Engineer: The target is a DUF1851 domain-containing protein from Avibacterium, and the binder is a nanobody.

Target sequence: MNYTKKLLEISKPISNKPDISLNIPQKIKMLFNEFNSYQSFEGALRICCWKEIGFRNILGWDDFMRRNIDKDTFFFADNIIGDGFCLKNDLFFKYDFETGNFEFMGEDLEQFAKTLLLDYNYFTAYSLAKEWQIKNGVITSKEILLPKIPFILGGEYKHENLVKKTMKYGLEKKIEIKKTLENIPDGEKIIFEN

Starting design: QLQLVESGGGLVQAGGSLRLSCTASGFTWAAGWFRQGPGKEREFVASILHDGSPIYYADSVKGRFTISRDNAKNTLYLQMNSLKSEDTAVYYCAAIRSPSEMSGRRFPYWGKGTRVTVSS

How does this design sit?

Analyst: All structures and outcomes here are computed predictions rather than measurements. Numbering runs sequentially along each chain, without an antibody scheme. The binder's Trp29, Phe34, Phe44, Tyr56, Met102 and Phe107 gather around a target loop spanning Ile149 to Glu156. Nearby, binder Glu41 forms a salt bridge with target Lys158.

Engineer: Binder Arg105 hydrogen-bonds to the backbone of target Tyr122 and lies against Tyr122, Ala125 and Tyr157. If we change arginine 105 to glycine, does binding suffer?

Analyst: Yes, predicted binding suffers badly, and no reliable pose emerges. Glycine has no side chain, so it probably forfeits both the hydrogen bond and the packing.

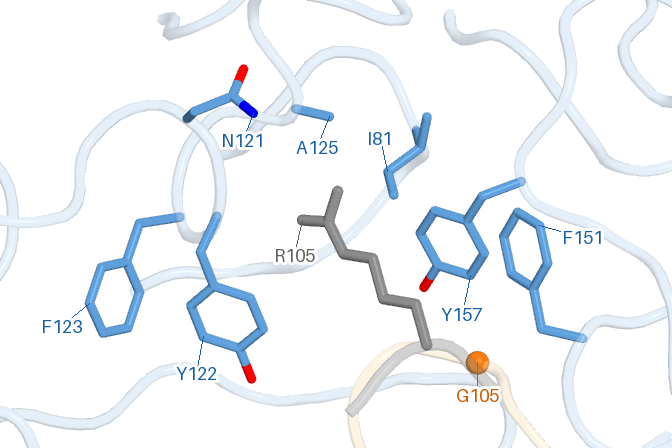
Arginine 105 to glycine near target Tyr122 and Tyr157, with the old side chain gray, the new residue orange and target residues blue. Each close-up shows one of several predicted models, with close polar atoms joined by dashes; the description keeps to bonds found in a majority of the models.

Engineer: Binder Pro99 makes a backbone hydrogen bond to target Asn101. Should I worry about proline 99 to valine?

Analyst: Yes, binding is predicted to worsen, and the binder's placement becomes uncertain. Proline's ring may hold the backbone in shape for that bond.

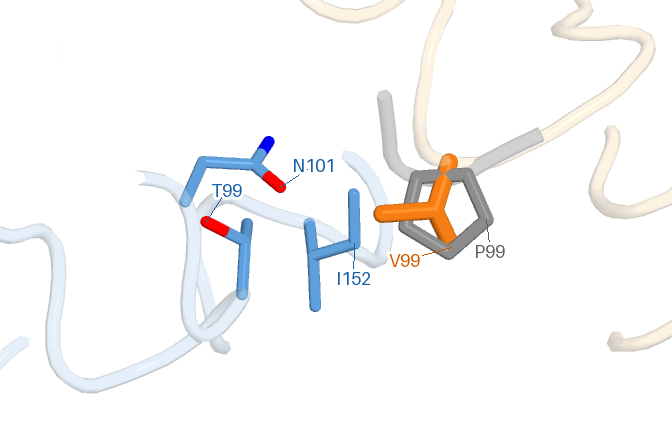
Proline 99 to valine near target Thr99 and Asn101.

Engineer: Does binding survive histidine 50 to tryptophan together with arginine 105 to glycine? His50 has no steady contact, while Arg105 holds target Tyr122.

Analyst: No, modelled binding weakens sharply, without a dependable pose. The glycine substitution does similar damage alone, so this says little about the tryptophan.

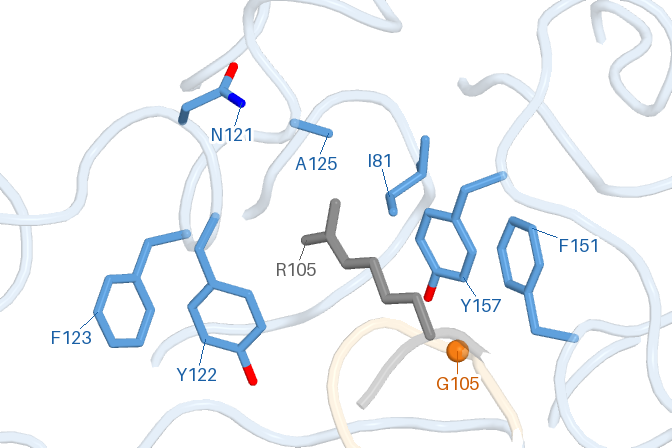
Arginine 105 to glycine near target Tyr122, Ala125 and Tyr157.

Engineer: Binder Phe107 rests on target Leu153 and Gly154. Would phenylalanine 107 to arginine hurt?

Analyst: Yes, predicted binding is far worse, and the complex has no clear arrangement. A charged group is probably a poor substitute for a ring on this nonpolar stretch.

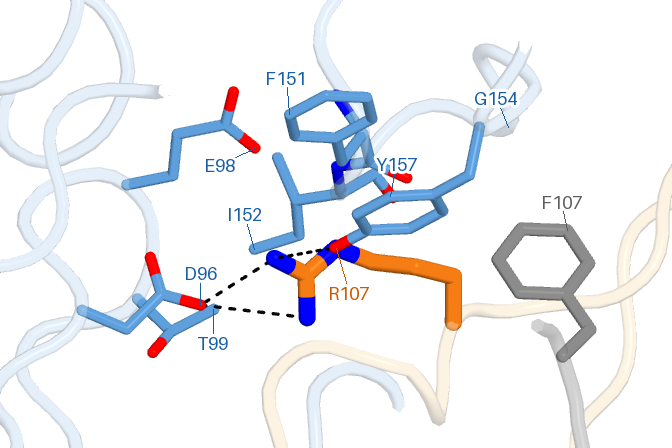
Phenylalanine 107 to arginine near target Ile152 and Gly154.

Engineer: Binder Leu49 touches target Leu181. I'm worried leucine 49 to tryptophan might wreck binding. Should I be?

Analyst: Yes, a large loss is predicted, with no trustworthy pose. Both side chains are hydrophobic, so tryptophan's bulk is the likely problem.

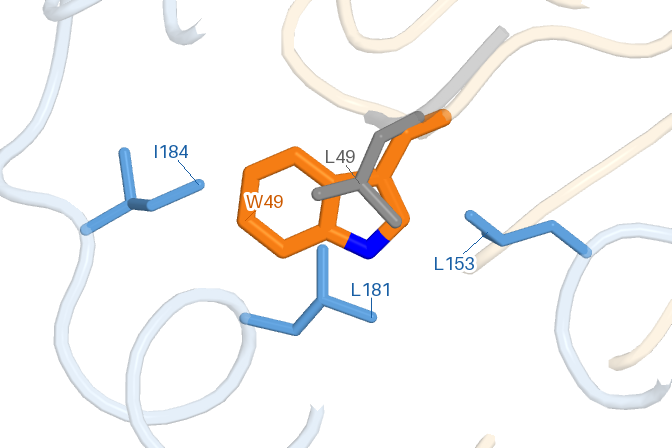
Leucine 49 to tryptophan near target Leu153, Leu181 and Ile184.

Engineer: Binder Tyr56 covers target Ile149, Pro150 and Leu153. Does binding survive tyrosine 56 to tryptophan intact?

Analyst: No, it is expected to weaken greatly. The new contacts are uncertain, but the double ring may not fit where a single ring does.

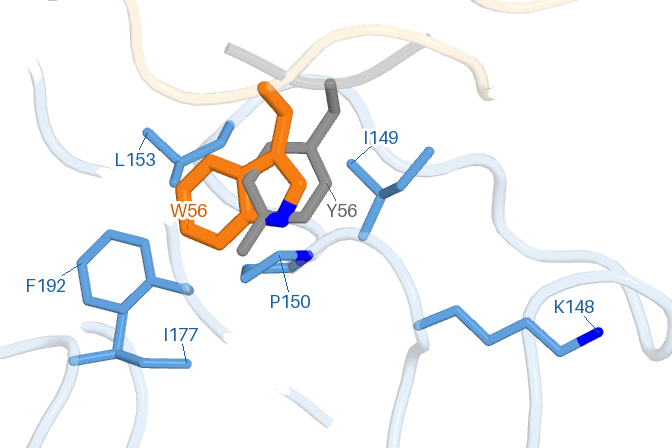
Tyrosine 56 to tryptophan near target Ile149, Pro150 and Leu153.

Engineer: This step pairs phenylalanine 27 to leucine with phenylalanine 107 to tyrosine. Phe27 has no stable partner, and Phe107 meets target Leu153 and Gly154. Would binding suffer?

Analyst: Yes, predicted binding drops. Leu27 grazes target Ile190 and Phe192. Tyr107 keeps target Gly154 and hydrogen-bonds to the Ile152 backbone, but leaves Leu153. That lost packing may matter, though neither substitution is isolated.

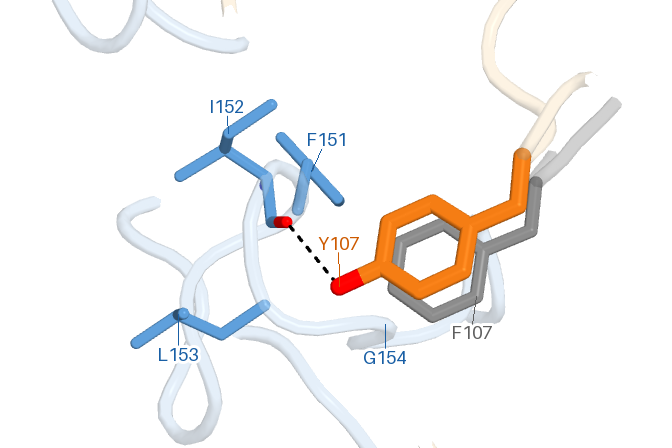
Phenylalanine 107 to tyrosine near target Ile152, Leu153 and Gly154.

Engineer: Should I worry about arginine 105 to threonine, given the arginine's contacts with target Tyr122, Ala125 and Tyr157?

Analyst: Yes, computed binding falls steeply, and no pose is convincing. Like glycine, threonine presumably lacks the reach. The starting design remains the current lead.

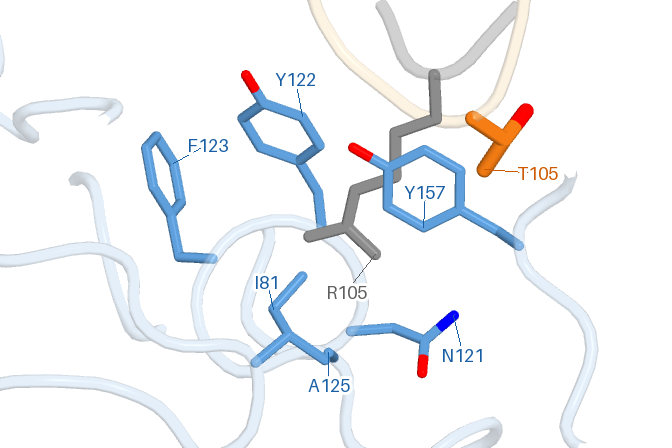
Arginine 105 to threonine near target Tyr122, Ala125 and Tyr157.

Engineer: Binder Met102 sits against target Thr99 and Ile152. Does binding survive methionine 102 to phenylalanine?

Analyst: Yes, and it is predicted to improve. Phe102 keeps both partners and adds target Phe151, so a broad ring probably fills this hydrophobic patch better. This becomes the current lead.

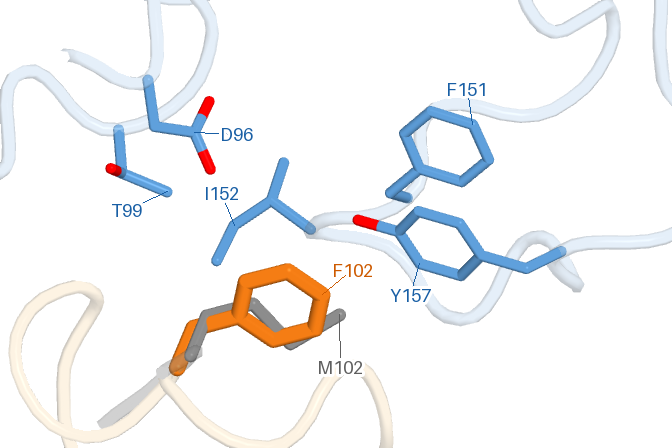
Methionine 102 to phenylalanine near target Thr99, Phe151 and Ile152.

Engineer: In that lead, Ser103 only brushes target Tyr122. Would serine 103 to lysine cost anything?

Analyst: No, predicted binding holds steady. Lysine makes the same faint contact, perhaps leaving its charge in solvent. Serine stays.

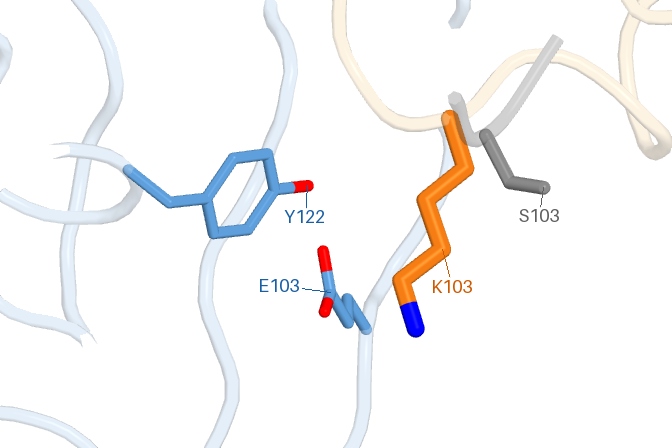
Serine 103 to lysine near target Glu103 and Tyr122.

Engineer: Binder Ser100 skims target Asn101, and binder Phe102 contacts target Thr99, Phe151 and Ile152. Should serine 100 to phenylalanine with phenylalanine 102 to arginine concern me?

Analyst: Yes, binding is predicted to be much worse, with no settled pose. Putting a charge on the hydrophobic patch is a plausible cause, but added bulk at 100 could contribute.

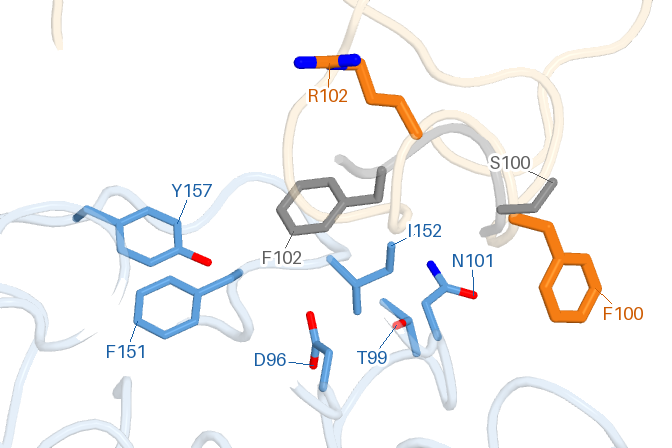
Serine 100 to phenylalanine and phenylalanine 102 to arginine, laid onto the earlier design's pose near target Asn101 and Phe151.

Engineer: Binder Pro54 now leans on target Leu181 and Phe192. Does binding come through proline 54 to leucine intact?

Analyst: Yes, intact in the prediction. Leucine meets target Leu153 and Thr180 instead, apparently an even trade. The current lead keeps proline.

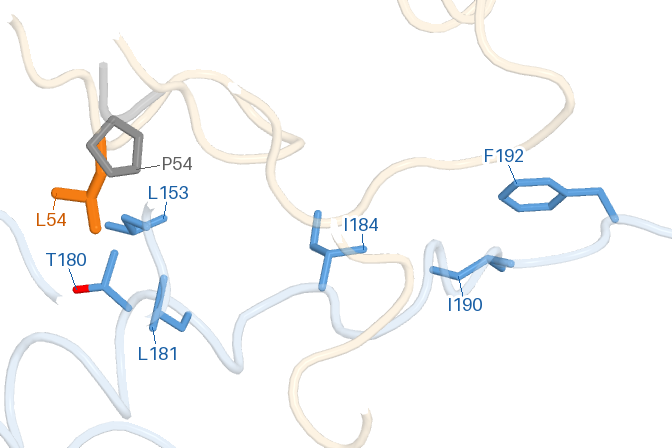
Proline 54 to leucine near target Leu153, Thr180 and Leu181.

Engineer: Would binding suffer from serine 100 to threonine, at that glancing contact with target Asn101?

Analyst: No, it is expected to stay about level. Threonine's touch is just as light, so its extra methyl seems to add nothing. Serine remains.

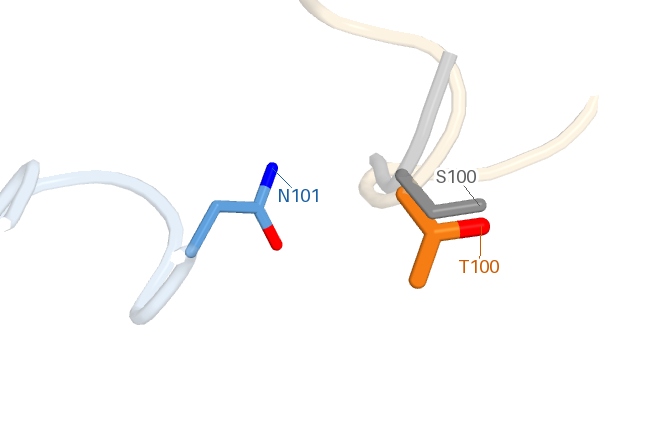
Serine 100 to threonine near target Asn101.

Engineer: Binder Trp29 presses against target Ile152 and Leu181. Should I fear tryptophan 29 to methionine?

Analyst: No, it is predicted to enhance binding. Met29 keeps both partners and reaches target Ile184, as do binder Phe27 and Leu49. Binder Arg42 and Arg105 lose their hydrogen bonds to the target, and Pro54 leaves target Leu181. A slimmer, flexible side chain may let the surfaces settle together enough to compensate. Met29 joins the current lead.

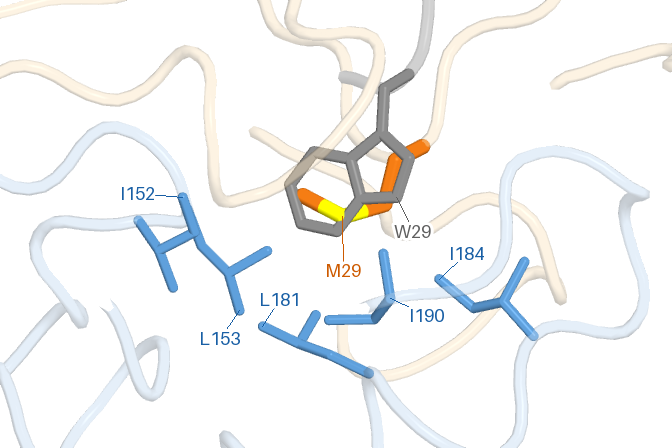
Tryptophan 29 to methionine near target Ile152, Leu181 and Ile184.

Engineer: Does binding survive serine 100 to asparagine plus phenylalanine 102 to valine? The serine grazes target Asn101, and the ring covers target Phe151 and Ile152.

Analyst: No, predicted binding weakens severely. Asn100 still only grazes its neighbour, while Val102 meets target Thr99 and Ile152 but misses Phe151. Binder Met29 loses target Ile152, although binder Ile96 gains it and Leu49 gains target Leu153. Losing the ring is the likelier cause, but the pair leaves that unproven.

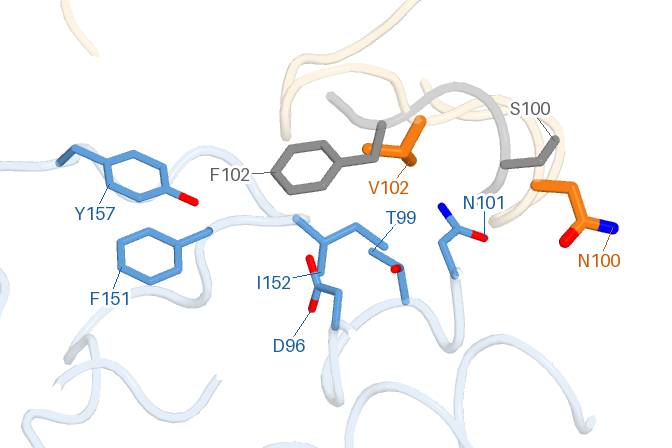
Serine 100 to asparagine and phenylalanine 102 to valine near target Asn101, Phe151 and Ile152.

Engineer: Binder Ala30 scarcely reaches target Ile152 and Leu153, and Pro54 now just skims target Leu153 and Thr180. Would alanine 30 to valine with proline 54 to leucine hurt?

Analyst: No, modelled binding actually improves. Both new side chains pack against target Leu153, and Leu54 also against Thr180. Binder Arg105 regains its bond to target Tyr122 and Phe107 adds target Ile152, while Phe27 and Met29 leave target Ile184 and Phe34 leaves target Gly154. Enclosing Leu153 probably helps. Leu54 alone is neutral in an earlier lead, which points to Val30 or the combination. Both carry forward.

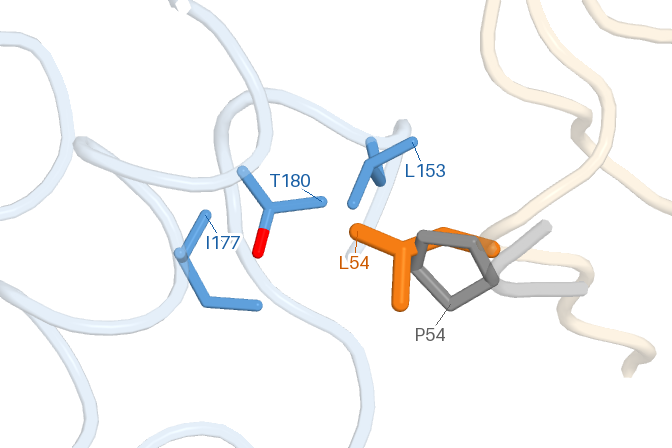
Proline 54 to leucine near target Leu153, Ile177 and Thr180.

Engineer: Binder His50 lightly touches target Leu181 and Asn183, and Phe102 sits on target Phe151 and Ile152. Should I worry about histidine 50 to glutamine with phenylalanine 102 to tryptophan?

Analyst: No, the pair seems to leave predicted binding alone. Trp102 keeps both partners and adds target Thr99. Binder Gln50, Met29 and Leu49 reach target Ile184, but losses include the salt bridge to target Lys158 and Met29's contact with target Ile152. These shifts may cancel, and the current lead stands.

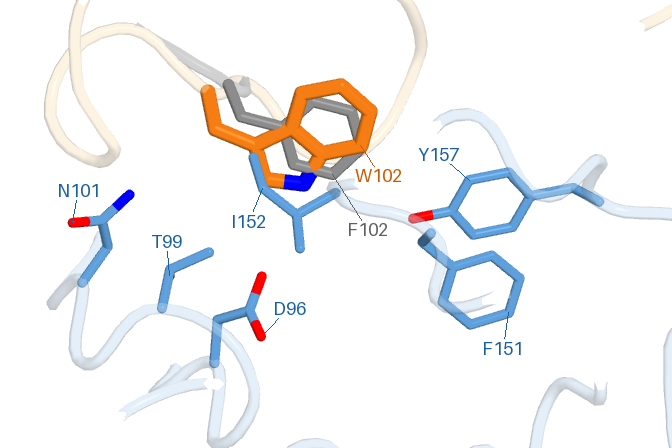
Phenylalanine 102 to tryptophan near target Thr99, Phe151 and Ile152.

Engineer: Does binding survive serine 100 to glycine, removing the side chain beside target Asn101?

Analyst: Yes, predicted binding is about the same. The marginal contact persists, suggesting that the hydroxyl contributes little. The substitution is not kept.

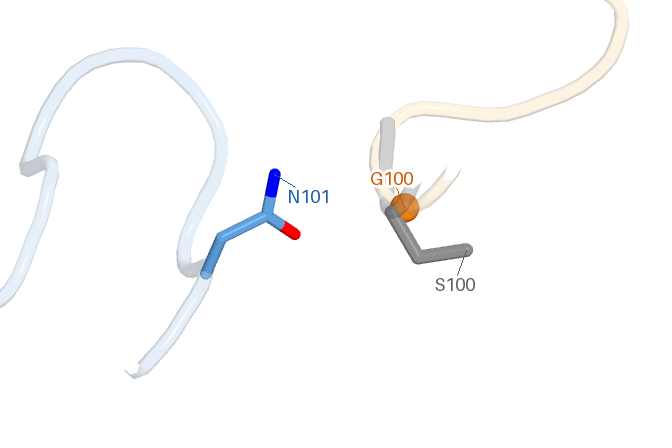
Serine 100 to glycine near target Asn101.

Engineer: Which design comes out best?

Analyst: The one combining tryptophan 29 to methionine, alanine 30 to valine, proline 54 to leucine and methionine 102 to phenylalanine. It is predicted to bind far better than the start, with a confidently modelled interface.

Final design: QLQLVESGGGLVQAGGSLRLSCTASGFTMVAGWFRQGPGKEREFVASILHDGSLIYYADSVKGRFTISRDNAKNTLYLQMNSLKSEDTAVYYCAAIRSPSEFSGRRFPYWGKGTRVTVSS

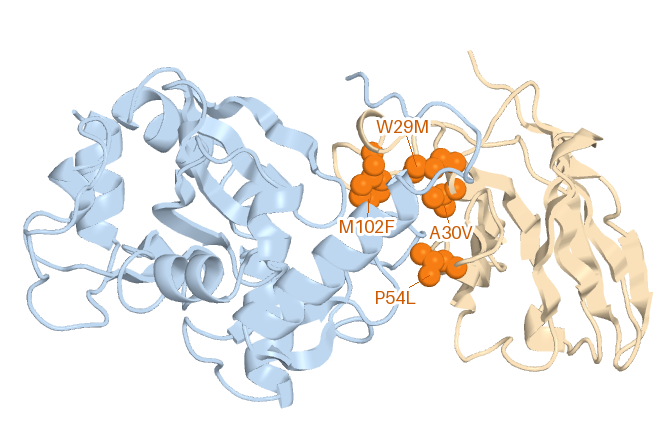
The whole final complex, with the target pale blue, the binder pale orange and side chains that differ from the start as orange spheres.

Engineer: What does this target want from a binder?

Analyst: The predictions favor a close hydrophobic fit around its loop from Ile149 to Gly154. On the binder, that means an aromatic ring at 102, flexible methionine at 29, valine at 30 paired with leucine at 54, and keeping Tyr56 and Phe107. They also favor long Arg105 reaching the backbone of target Tyr122, and rigid Pro99 beside target Asn101. Binder Glu41, Phe44 and Ser47 make contacts too, but are never varied.

Small residues at 100 and lysine at 103 make little predicted difference. The predictions argue against shortening 105, tryptophan at 49 or 56, arginine at 107 and, on evidence from paired substitutions only, small or charged side chains at 102.